Target, a DUF3168 domain-containing protein: MTIPPPVSPMLAIQGAIRSLLVADAQLQTLGVSVYDYLPENVPYPFIVIGEATEVPANAHDRHGWETVPTLHVWDQYRGFKRVLQIGGRLTALLDHQPLAVPGYDHVVTRFEFAQPLTDPEPPGDIRHLVQRYRVVTAQPV

Starting binder, a nanobody (VHH): QVQLQESGGGLVQAGGSLRLSCAASGNSLYLYRNGWYRQAPGKEREFVAAIRPTGYLKYADSVKGRFTISRDNAKNTVYLQMNSLKPEDTAVYYCASTDFNYWGQGTQVTVSS

The two are predicted to dock like this:
């Protein structure tokens, strides 16, 4: 049996996450825009799908991958309420949920960590939430 | 873990210019707030400049018009161009990434009259 050459799922995962978030009605109600590339003069709130790390997780008969994208939420809102509402919805959409990754078998997505951050400049209403998710996939035979 | 390393400090005469660099490793600076701070002997650390992912720039009043923060995402580096330097700008300059969790070791800037 010949195993196909390894092909990184990183682009497919980025696209899958973007499509999932753009289509979500609750994120739309929160007024958040979703990007995989940050344009100029983006209004708050927004999500950017940032850089990912990736390692192989091969089985002897197929290529596997552990890909860890970073999601960035930026908000202009006094307090953490809105940025944490957005973050909570991201976790609900991703953690232990199926993800349609074209060209790959999705094994699992797990929440890895979150870090809420405050921009210190007055008036102190800029918030930044960093989240990471570990996406495990297998390349089809 | 982000590691930050400042460089470009030194001794310069009043009215001169210096360009500080802050190279990062371990994580990308791209989608984070980045900033410069300084501390003179016997004084508290003070804000100098910041850049947000949106391109928004903020400067302390004492440096507006003289200092420029910028970044080069390909080199994972943040810069501080310091022009029209004054003796009052003498300090150790630190770069920082988001909310003071990651700081460099600092680079000395000394401005002689």
């Amino acid at each position: 049996m010949t195993i196909p050459p390894p092909v990184s799922p990183m682009l497919a995962i980025q696209g899958a996450i973007r499509s999932l978030l753009v289509a979500d009605a609750q994120l739309q109600t929160l007024g958040v825009s979703v990007y995989d590339y940050l344009p100029e003069n983006v209004p708050y709130p927004f999500i950017v799908i940032g850089e990912a790390t990736e390692v192989p997780a091969n089985a002897h008969d197929r290529h596997g991958w552990e890909t860890v994208p970073t999601l960035h939420v930026w908000d202009q809102y006094r307090g953490f309420k809105r940025v944490l509402q957005i973050g909570g919805r991201l976790t609900a959409l991703l953690d232990h949920q199926p993800l349609a990754v074209p060209g790959y078998d999705h094994v699992v997505t797990r929440f890895e960590f979150a870090q809420p951050l405050t921009d210190p400049e007055p008036p102190g209403d800029i918030r930044h939430l960093v989240q990471r998710y570990r996406v495990v996939t297998a390349q089809p035979v | 873990q982000v590691q930050l390393q400042e460089s470009g400090g030194g001794l310069v005469q009043a009215g001169g210019s210096l360009r500080l660099s802050c190279a990062a490793s371990g994580n990308s600076l791209y989608l984070y707030r980045n900033g410069w701070y300084r501390q003179a002997p016997g004084k508290e650390r003070e804000f100098v400049a910041a850049i947000r992912p949106t391109g928004y720039l903020k400067y302390a009043d004492s440096v507006k018009g003289r200092f420029t923060i910028s970044r080069d995402n390909a080199k994972n580096t943040v810069y501080l161009q310091m022009n029209s330097l004054k003796p009052e700008d003498t300090a150790v300059y630190y770069c920082a990434s988001t909310d003071f969790n990651y700081w460099g070791q600092g680079t000395q800037v000394t401005v002689s009259s």

The site is a face of the target's strands, including Val48, Glu51, His72, Trp74, Leu117, Ile126 and His128, bordered by loops that carry Leu38 and the acidic Asp119 and Glu121. Residues are numbered sequentially along each chain, not by an antibody scheme. Every structure and binding effect described here is a computed prediction, not a measurement. Each mutant is built on, and compared with, the working design, meaning the best so far; all substitutions are in the binder.

## Mutant 1

Problem: In CDR1, Leu31 packs against target Val48 and His72, and its backbone hydrogen-bonds to Trp74. In CDR3, Asp99 touches target Leu117. Rate p.Leu31Asn plus p.Asp99Trp as positive, negative, or null for predicted affinity.

Solution: Negative, most likely. Asn31 keeps target His72 and hydrogen-bonds to Glu51, but loses Val48 and Trp74. Trp99 lies against target Phe113, Gln115 and Val130. A polar amide may suit the greasy Val48 patch poorly, though either substitution could be responsible.

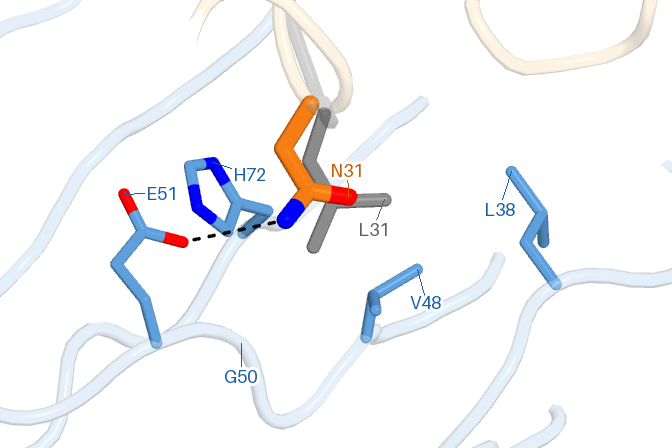
p.Leu31Asn near target Val48, Glu51 and His72, with the old side chain gray, the new one orange and target residues blue. The close-ups each come from a single predicted structure, whose polar contacts are dashed; the discussion ignores those that don't recur across predictions.

## Mutant 2

Problem: p.Leu31Met alone replaces the same leucine, beside target Val48, His72 and Trp74, with an unbranched hydrophobe. Rate its predicted effect: helps, hurts, or neutral?

Solution: Hurts. Met31 still meets target Val48 and His72, but the backbone bond to Trp74 disappears. Shape apparently matters here as well as hydrophobicity.

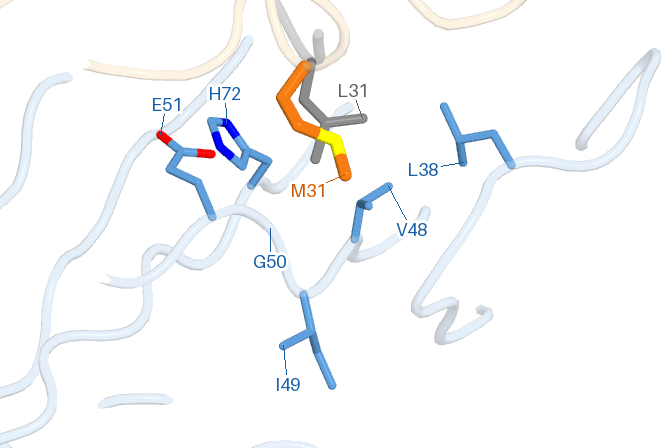
p.Leu31Met beside target Leu38, Val48 and His72.

## Mutant 3

Problem: Thr98 in CDR3 only grazes target Leu117 and His128. Is p.Thr98Arg expected to be affinity-enhancing or affinity-reducing?

Solution: Expected to be enhancing, and it joins the working design. Binder Tyr32 gains target Leu117 and binder Asp99 gains target Trp74, while binder Arg33 leaves target Pro120. Arg98 itself sits near the like-charged target Arg132, so its own contacts do not explain the gain; neighbouring residues may settle better.

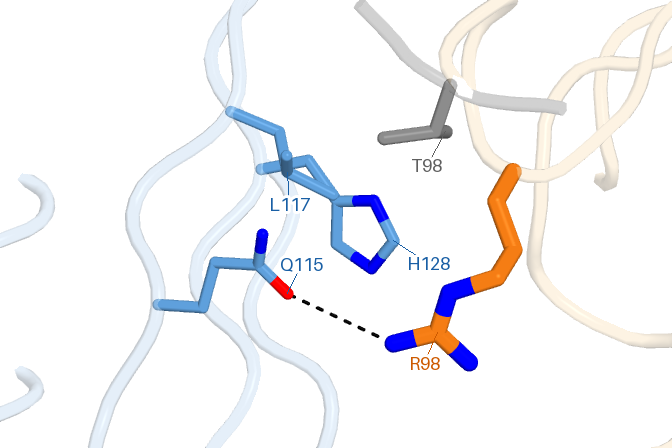
p.Thr98Arg with target Gln115, Leu117 and His128.

## Mutant 4

Problem: Ser28 in CDR1 hydrogen-bonds to target Glu51. Arg52 in CDR2 forms salt bridges with target Asp119 and Glu121 and rests on Ile126. Is p.Ser28Tyr plus p.Arg52Gly positive, negative, or null for predicted affinity?

Solution: Strongly negative, most likely. Tyr28 merely packs against target Glu51, Gly52 makes no lasting contact, and the binder shifts position, rearranging its CDR1 contacts. Removing the side chain at 52 plausibly costs an anchor, but the tyrosine may share the blame.

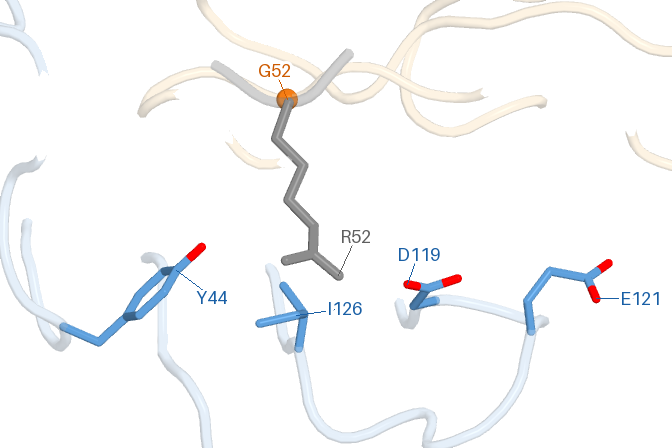
p.Arg52Gly with target Asp119, Glu121 and Ile126.

## Mutant 5

Problem: p.Ser28Asn puts a larger polar group in place of the serine that bonds to target Glu51. Is it predicted to help, hurt, or be neutral?

Solution: It hurts. Asn28 keeps that bond and adds packing, but binder Leu31 loses target Leu38 and binder Tyr32 loses target Leu117. The extra bulk may nudge CDR1 out of place.

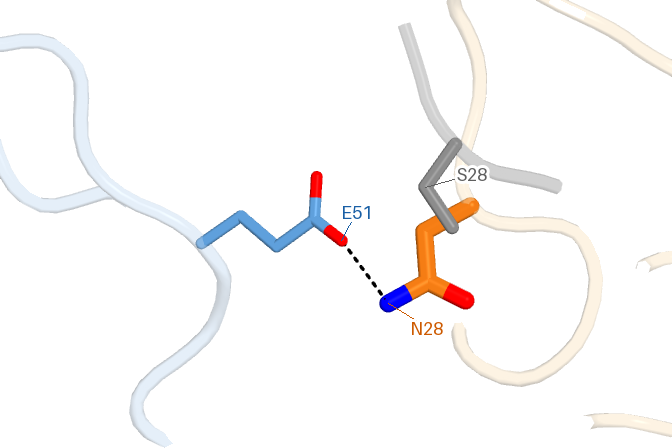
p.Ser28Asn next to target Glu51.

## Mutant 6

Problem: In CDR2, Ala50 has no stable target contact, while Arg52 engages target Asp119, Glu121 and Ile126. Should p.Ala50Ser plus p.Arg52Tyr be expected to enhance or reduce affinity?

Solution: Expected to enhance it; both are carried forward. Ser50 stays off the target. Tyr52 packs against target Trp74, Asp119 and Ile126 and hydrogen-bonds to Asp119. Target Glu121 trades contacts with binder Arg33 and Lys58 for framework Tyr37 and Phe47. A ring with a polar tip seems to suit this partly greasy, partly acidic spot, although the two substitutions are not separated.

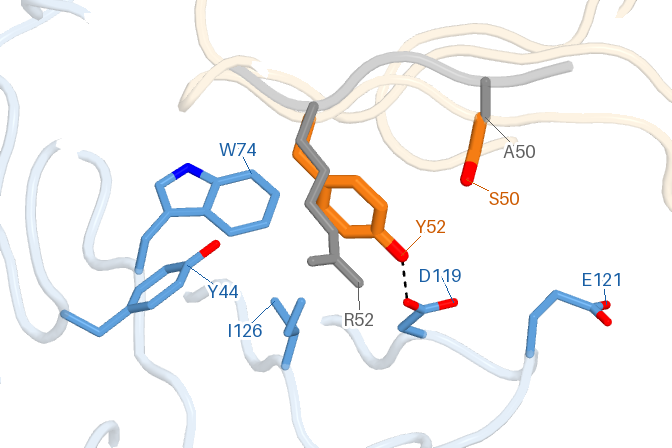
p.Arg52Tyr and p.Ala50Ser with target Trp74, Asp119, Glu121 and Ile126.

## Mutant 7

Problem: Phe100 in CDR3 makes no consistent contact with the target. Rate p.Phe100Pro as positive, negative, or null for predicted affinity.

Solution: Positive, most likely, and it is kept. Pro100 just brushes target Pro120. However, binder Arg98 now packs on target Leu117, and binder Asp99 leaves target His128 to touch Thr118 and hydrogen-bond to its backbone. Proline restricts the backbone and may hold CDR3 in a useful shape.

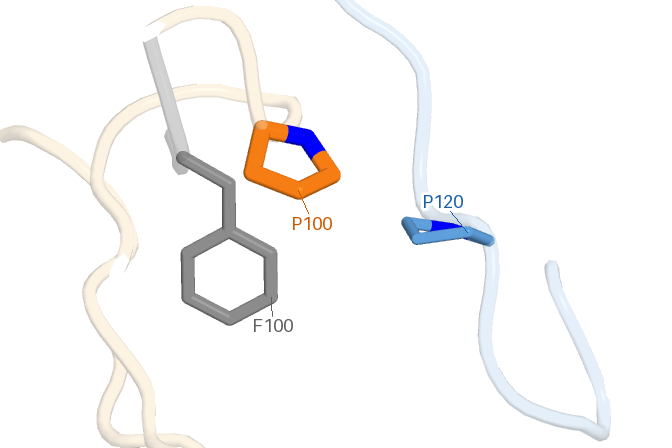
p.Phe100Pro near target Pro120.

## Mutant 8

Problem: Tyr56 in CDR2 leans on target Ile126. Rate the predicted effect of p.Tyr56Gln: helps, hurts, or neutral?

Solution: About neutral, so Tyr56 stays. Gln56 only skims target Tyr44 and Ile126, suggesting that this ring's packing contributes little.

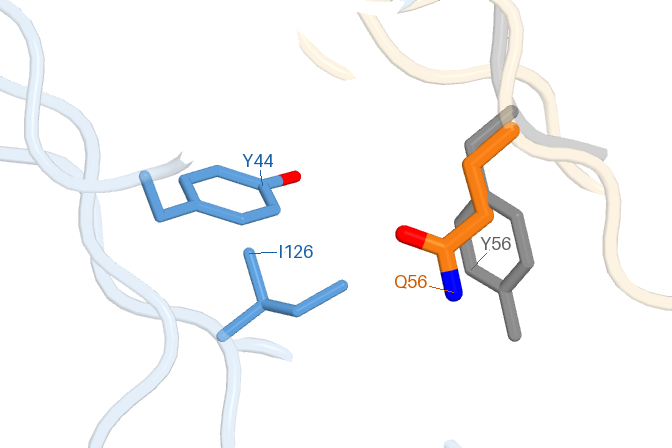
p.Tyr56Gln with target Tyr44 and Ile126.

## Mutant 9

Problem: Arg33 in CDR1 forms a salt bridge with target Asp119 and packs against Pro120. Is p.Arg33Leu expected to be affinity-enhancing or affinity-reducing?

Solution: Expected to be neither, and Arg33 remains. Leu33 packs against target Asp119, while binder Tyr37, Tyr56 and Asp99 each lose a contact. The salt bridge looks dispensable, perhaps because binder Lys58 also pairs with target Asp119 in the working design.

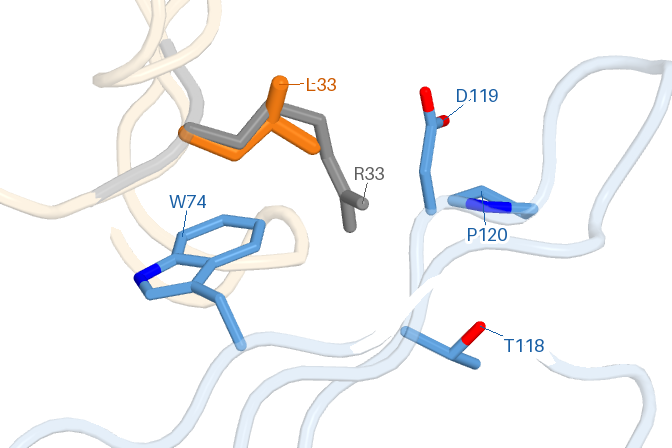
p.Arg33Leu with target Trp74, Asp119 and Pro120.

## Mutant 10

Problem: Thr54 in CDR2 sits against target Phe46. Is p.Thr54Ala positive, negative, or null for predicted affinity?

Solution: Negative, most likely. Ala54 keeps target Phe46 and adds Leu38 and a backbone-to-backbone bond with Asn41. Yet CDR1 contacts reshuffle, binder Arg98 loses target Leu117, and binder Asp99 loses its bond to target Thr118. The smaller residue may let the binder tilt toward one edge of the site at the other's expense.

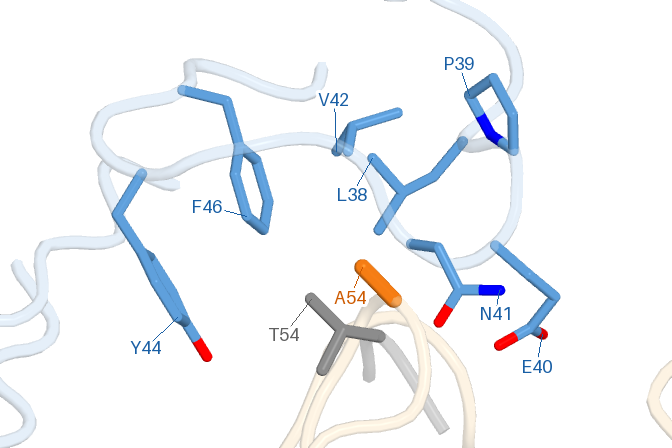
p.Thr54Ala with target Leu38, Asn41 and Phe46.

## Mutant 11

Problem: Tyr32 in CDR1 packs against target His72 and His128. Lys58 in CDR2 forms a salt bridge with target Asp119 and hydrogen-bonds to the backbone of Glu121 and Pro122. Is p.Tyr32Ile plus p.Lys58Val predicted to help, hurt, or be neutral?

Solution: It hurts badly. Ile32 retains only target His128, Val58 hardly reaches target Pro122 and Pro123, and binder Asp99 lets go of target Leu117 and Thr118. Isoleucine probably cannot span both histidines, and valine lacks lysine's charged hydrogen-bond donor, but their shares of the loss are unknown.

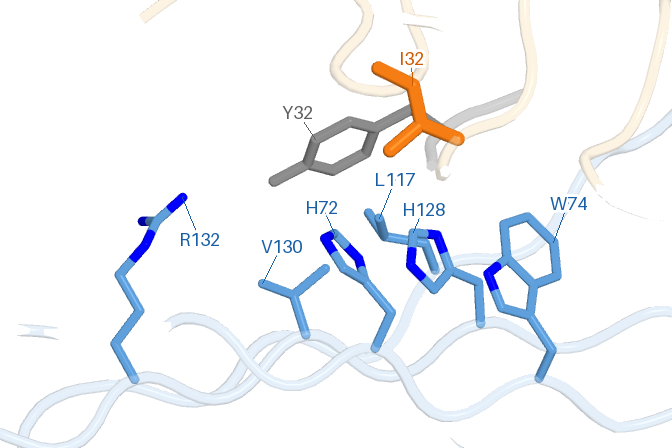
p.Tyr32Ile with target His72, Trp74 and His128.

## Mutant 12

Problem: Tyr52 touches target Trp74 and Ile126 and hydrogen-bonds to Asp119. p.Tyr52Ser retains a hydroxyl without the ring. Is it expected to enhance or reduce affinity?

Solution: Expected to reduce it sharply. The binder can no longer be placed reliably on the target, so no new contacts can be described. Serine is presumably too short to fill the space or reach target Asp119.

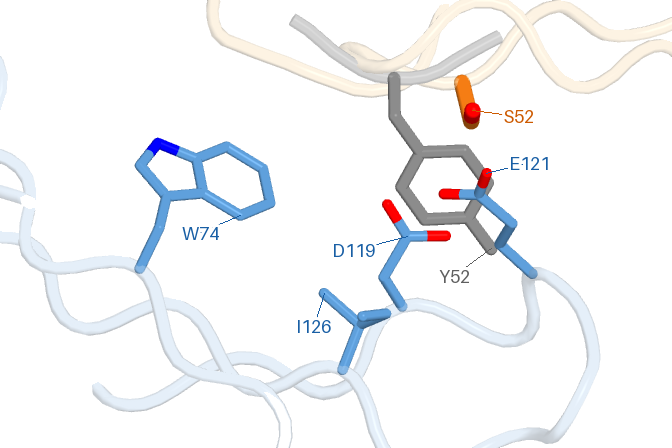
p.Tyr52Ser with target Trp74, Asp119 and Ile126.

## Mutant 13

Problem: Leu31 currently packs against target Leu38, Val48 and His72, with its backbone bonded to Trp74. Rate p.Leu31Val as positive, negative, or null for predicted affinity.

Solution: Negative, most likely. Val31 preserves all of these except target Leu38, which binder Tyr30 picks up. With methionine also faring worse, leucine's combination of length and branching appears to fit best.

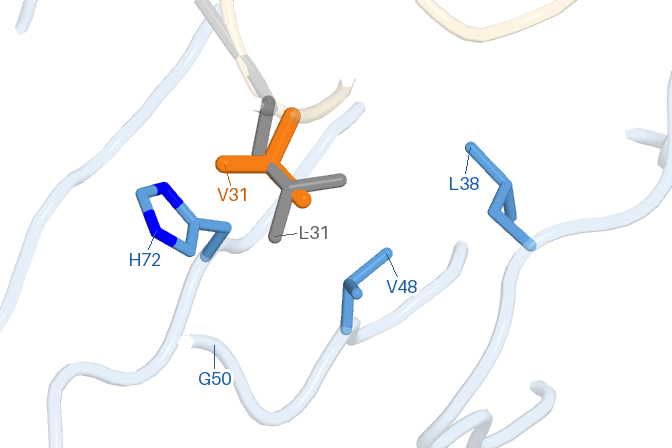
p.Leu31Val with target Leu38, Val48 and His72.

## Mutant 14

Problem: p.Tyr52His places a smaller ring where tyrosine meets target Trp74, Asp119 and Ile126. Rate its predicted effect: helps, hurts, or neutral?

Solution: Roughly neutral; Tyr52 is retained. His52 hydrogen-bonds to target Asp119 and packs against it and Ile126, though it misses Trp74, and binder Tyr37 and Tyr56 each drop a contact. A ring that reaches both target Asp119 and Ile126 seems to be enough.

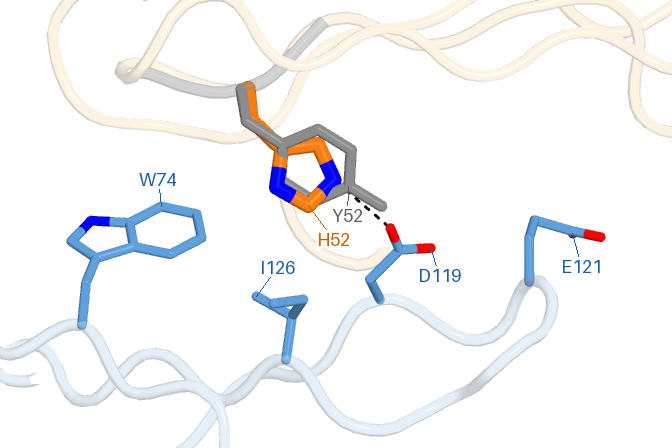
p.Tyr52His with target Trp74, Asp119 and Ile126.

## Mutant 15

Problem: Tyr52 contacts target Trp74, Asp119 and Ile126, while Asn101 in CDR3 lightly touches target Gln115 and Leu117. Is p.Tyr52Ser plus p.Asn101Glu expected to be affinity-enhancing or affinity-reducing?

Solution: Expected to be strongly reducing, again with no trustworthy model of the complex. Ser52 alone does the same, so Glu101 offers no evident rescue, and its own effect cannot be judged.

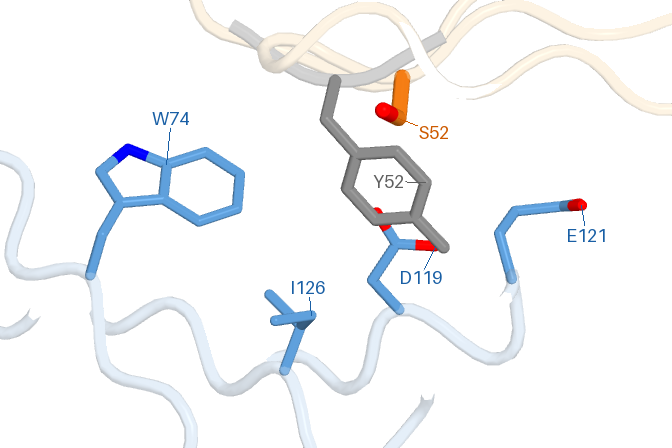
p.Tyr52Ser with target Asp119, Glu121 and Ile126.

## Mutant 16

Problem: Leu31 meets target Leu38, Val48, His72 and Trp74, and Arg98 lies against target Leu117. Is p.Leu31Thr plus p.Arg98Trp positive, negative, or null for predicted affinity?

Solution: Strongly negative, most likely. Thr31 loses target Leu38 but adds a hydrogen bond to His72. Trp98 spreads over target Trp74, Leu117, Thr118, Asp119 and His128 and bonds to the Thr118 backbone, while binder Asp99 loses its hold there. Shortening residue 31 and crowding CDR3 may both contribute; broader contact need not mean a better fit.

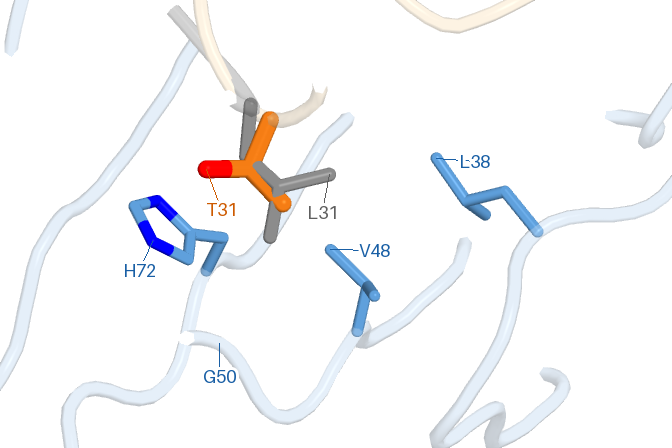
p.Leu31Thr with target Leu38, Val48 and His72.

## What the target wants

The best design is mutant 7, which carries p.Ala50Ser, p.Arg52Tyr, p.Thr98Arg and p.Phe100Pro. Its interface is modelled with confidence, and it is predicted to bind far better than the starting nanobody.

Final sequence: QVQLQESGGGLVQAGGSLRLSCAASGNSLYLYRNGWYRQAPGKEREFVASIYPTGYLKYADSVKGRFTISRDNAKNTVYLQMNSLKPEDTAVYYCASRDPNYWGQGTQVTVSS

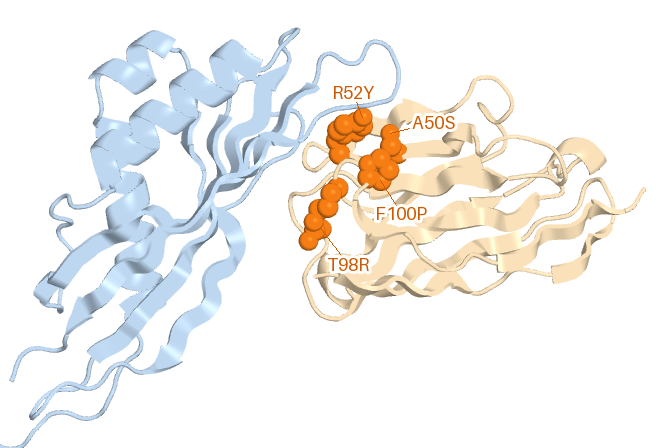
The whole final complex, with the target pale blue, the binder pale orange and side chains that differ from the start as orange spheres.

The predictions favor leucine at binder position 31, against target Leu38, Val48 and His72, and a hydrogen-bonding ring at 52, tyrosine or histidine, reaching target Asp119 and Ile126. They also favor a small serine at 28 for target Glu51, threonine at 54 on target Phe46, and Arg98 and Pro100 flanking Asp99 along target Leu117 and Thr118. Binder Tyr32, on the target's histidines, and Lys58, at its acidic loop, are worth keeping, though they are only tested together. Positions 33 and 56 look more tolerant.

The predictions argue against a tiny residue at 52, shorter or unbranched replacements at 31, added bulk at 28, and gaining local contacts at the cost of those elsewhere in the interface.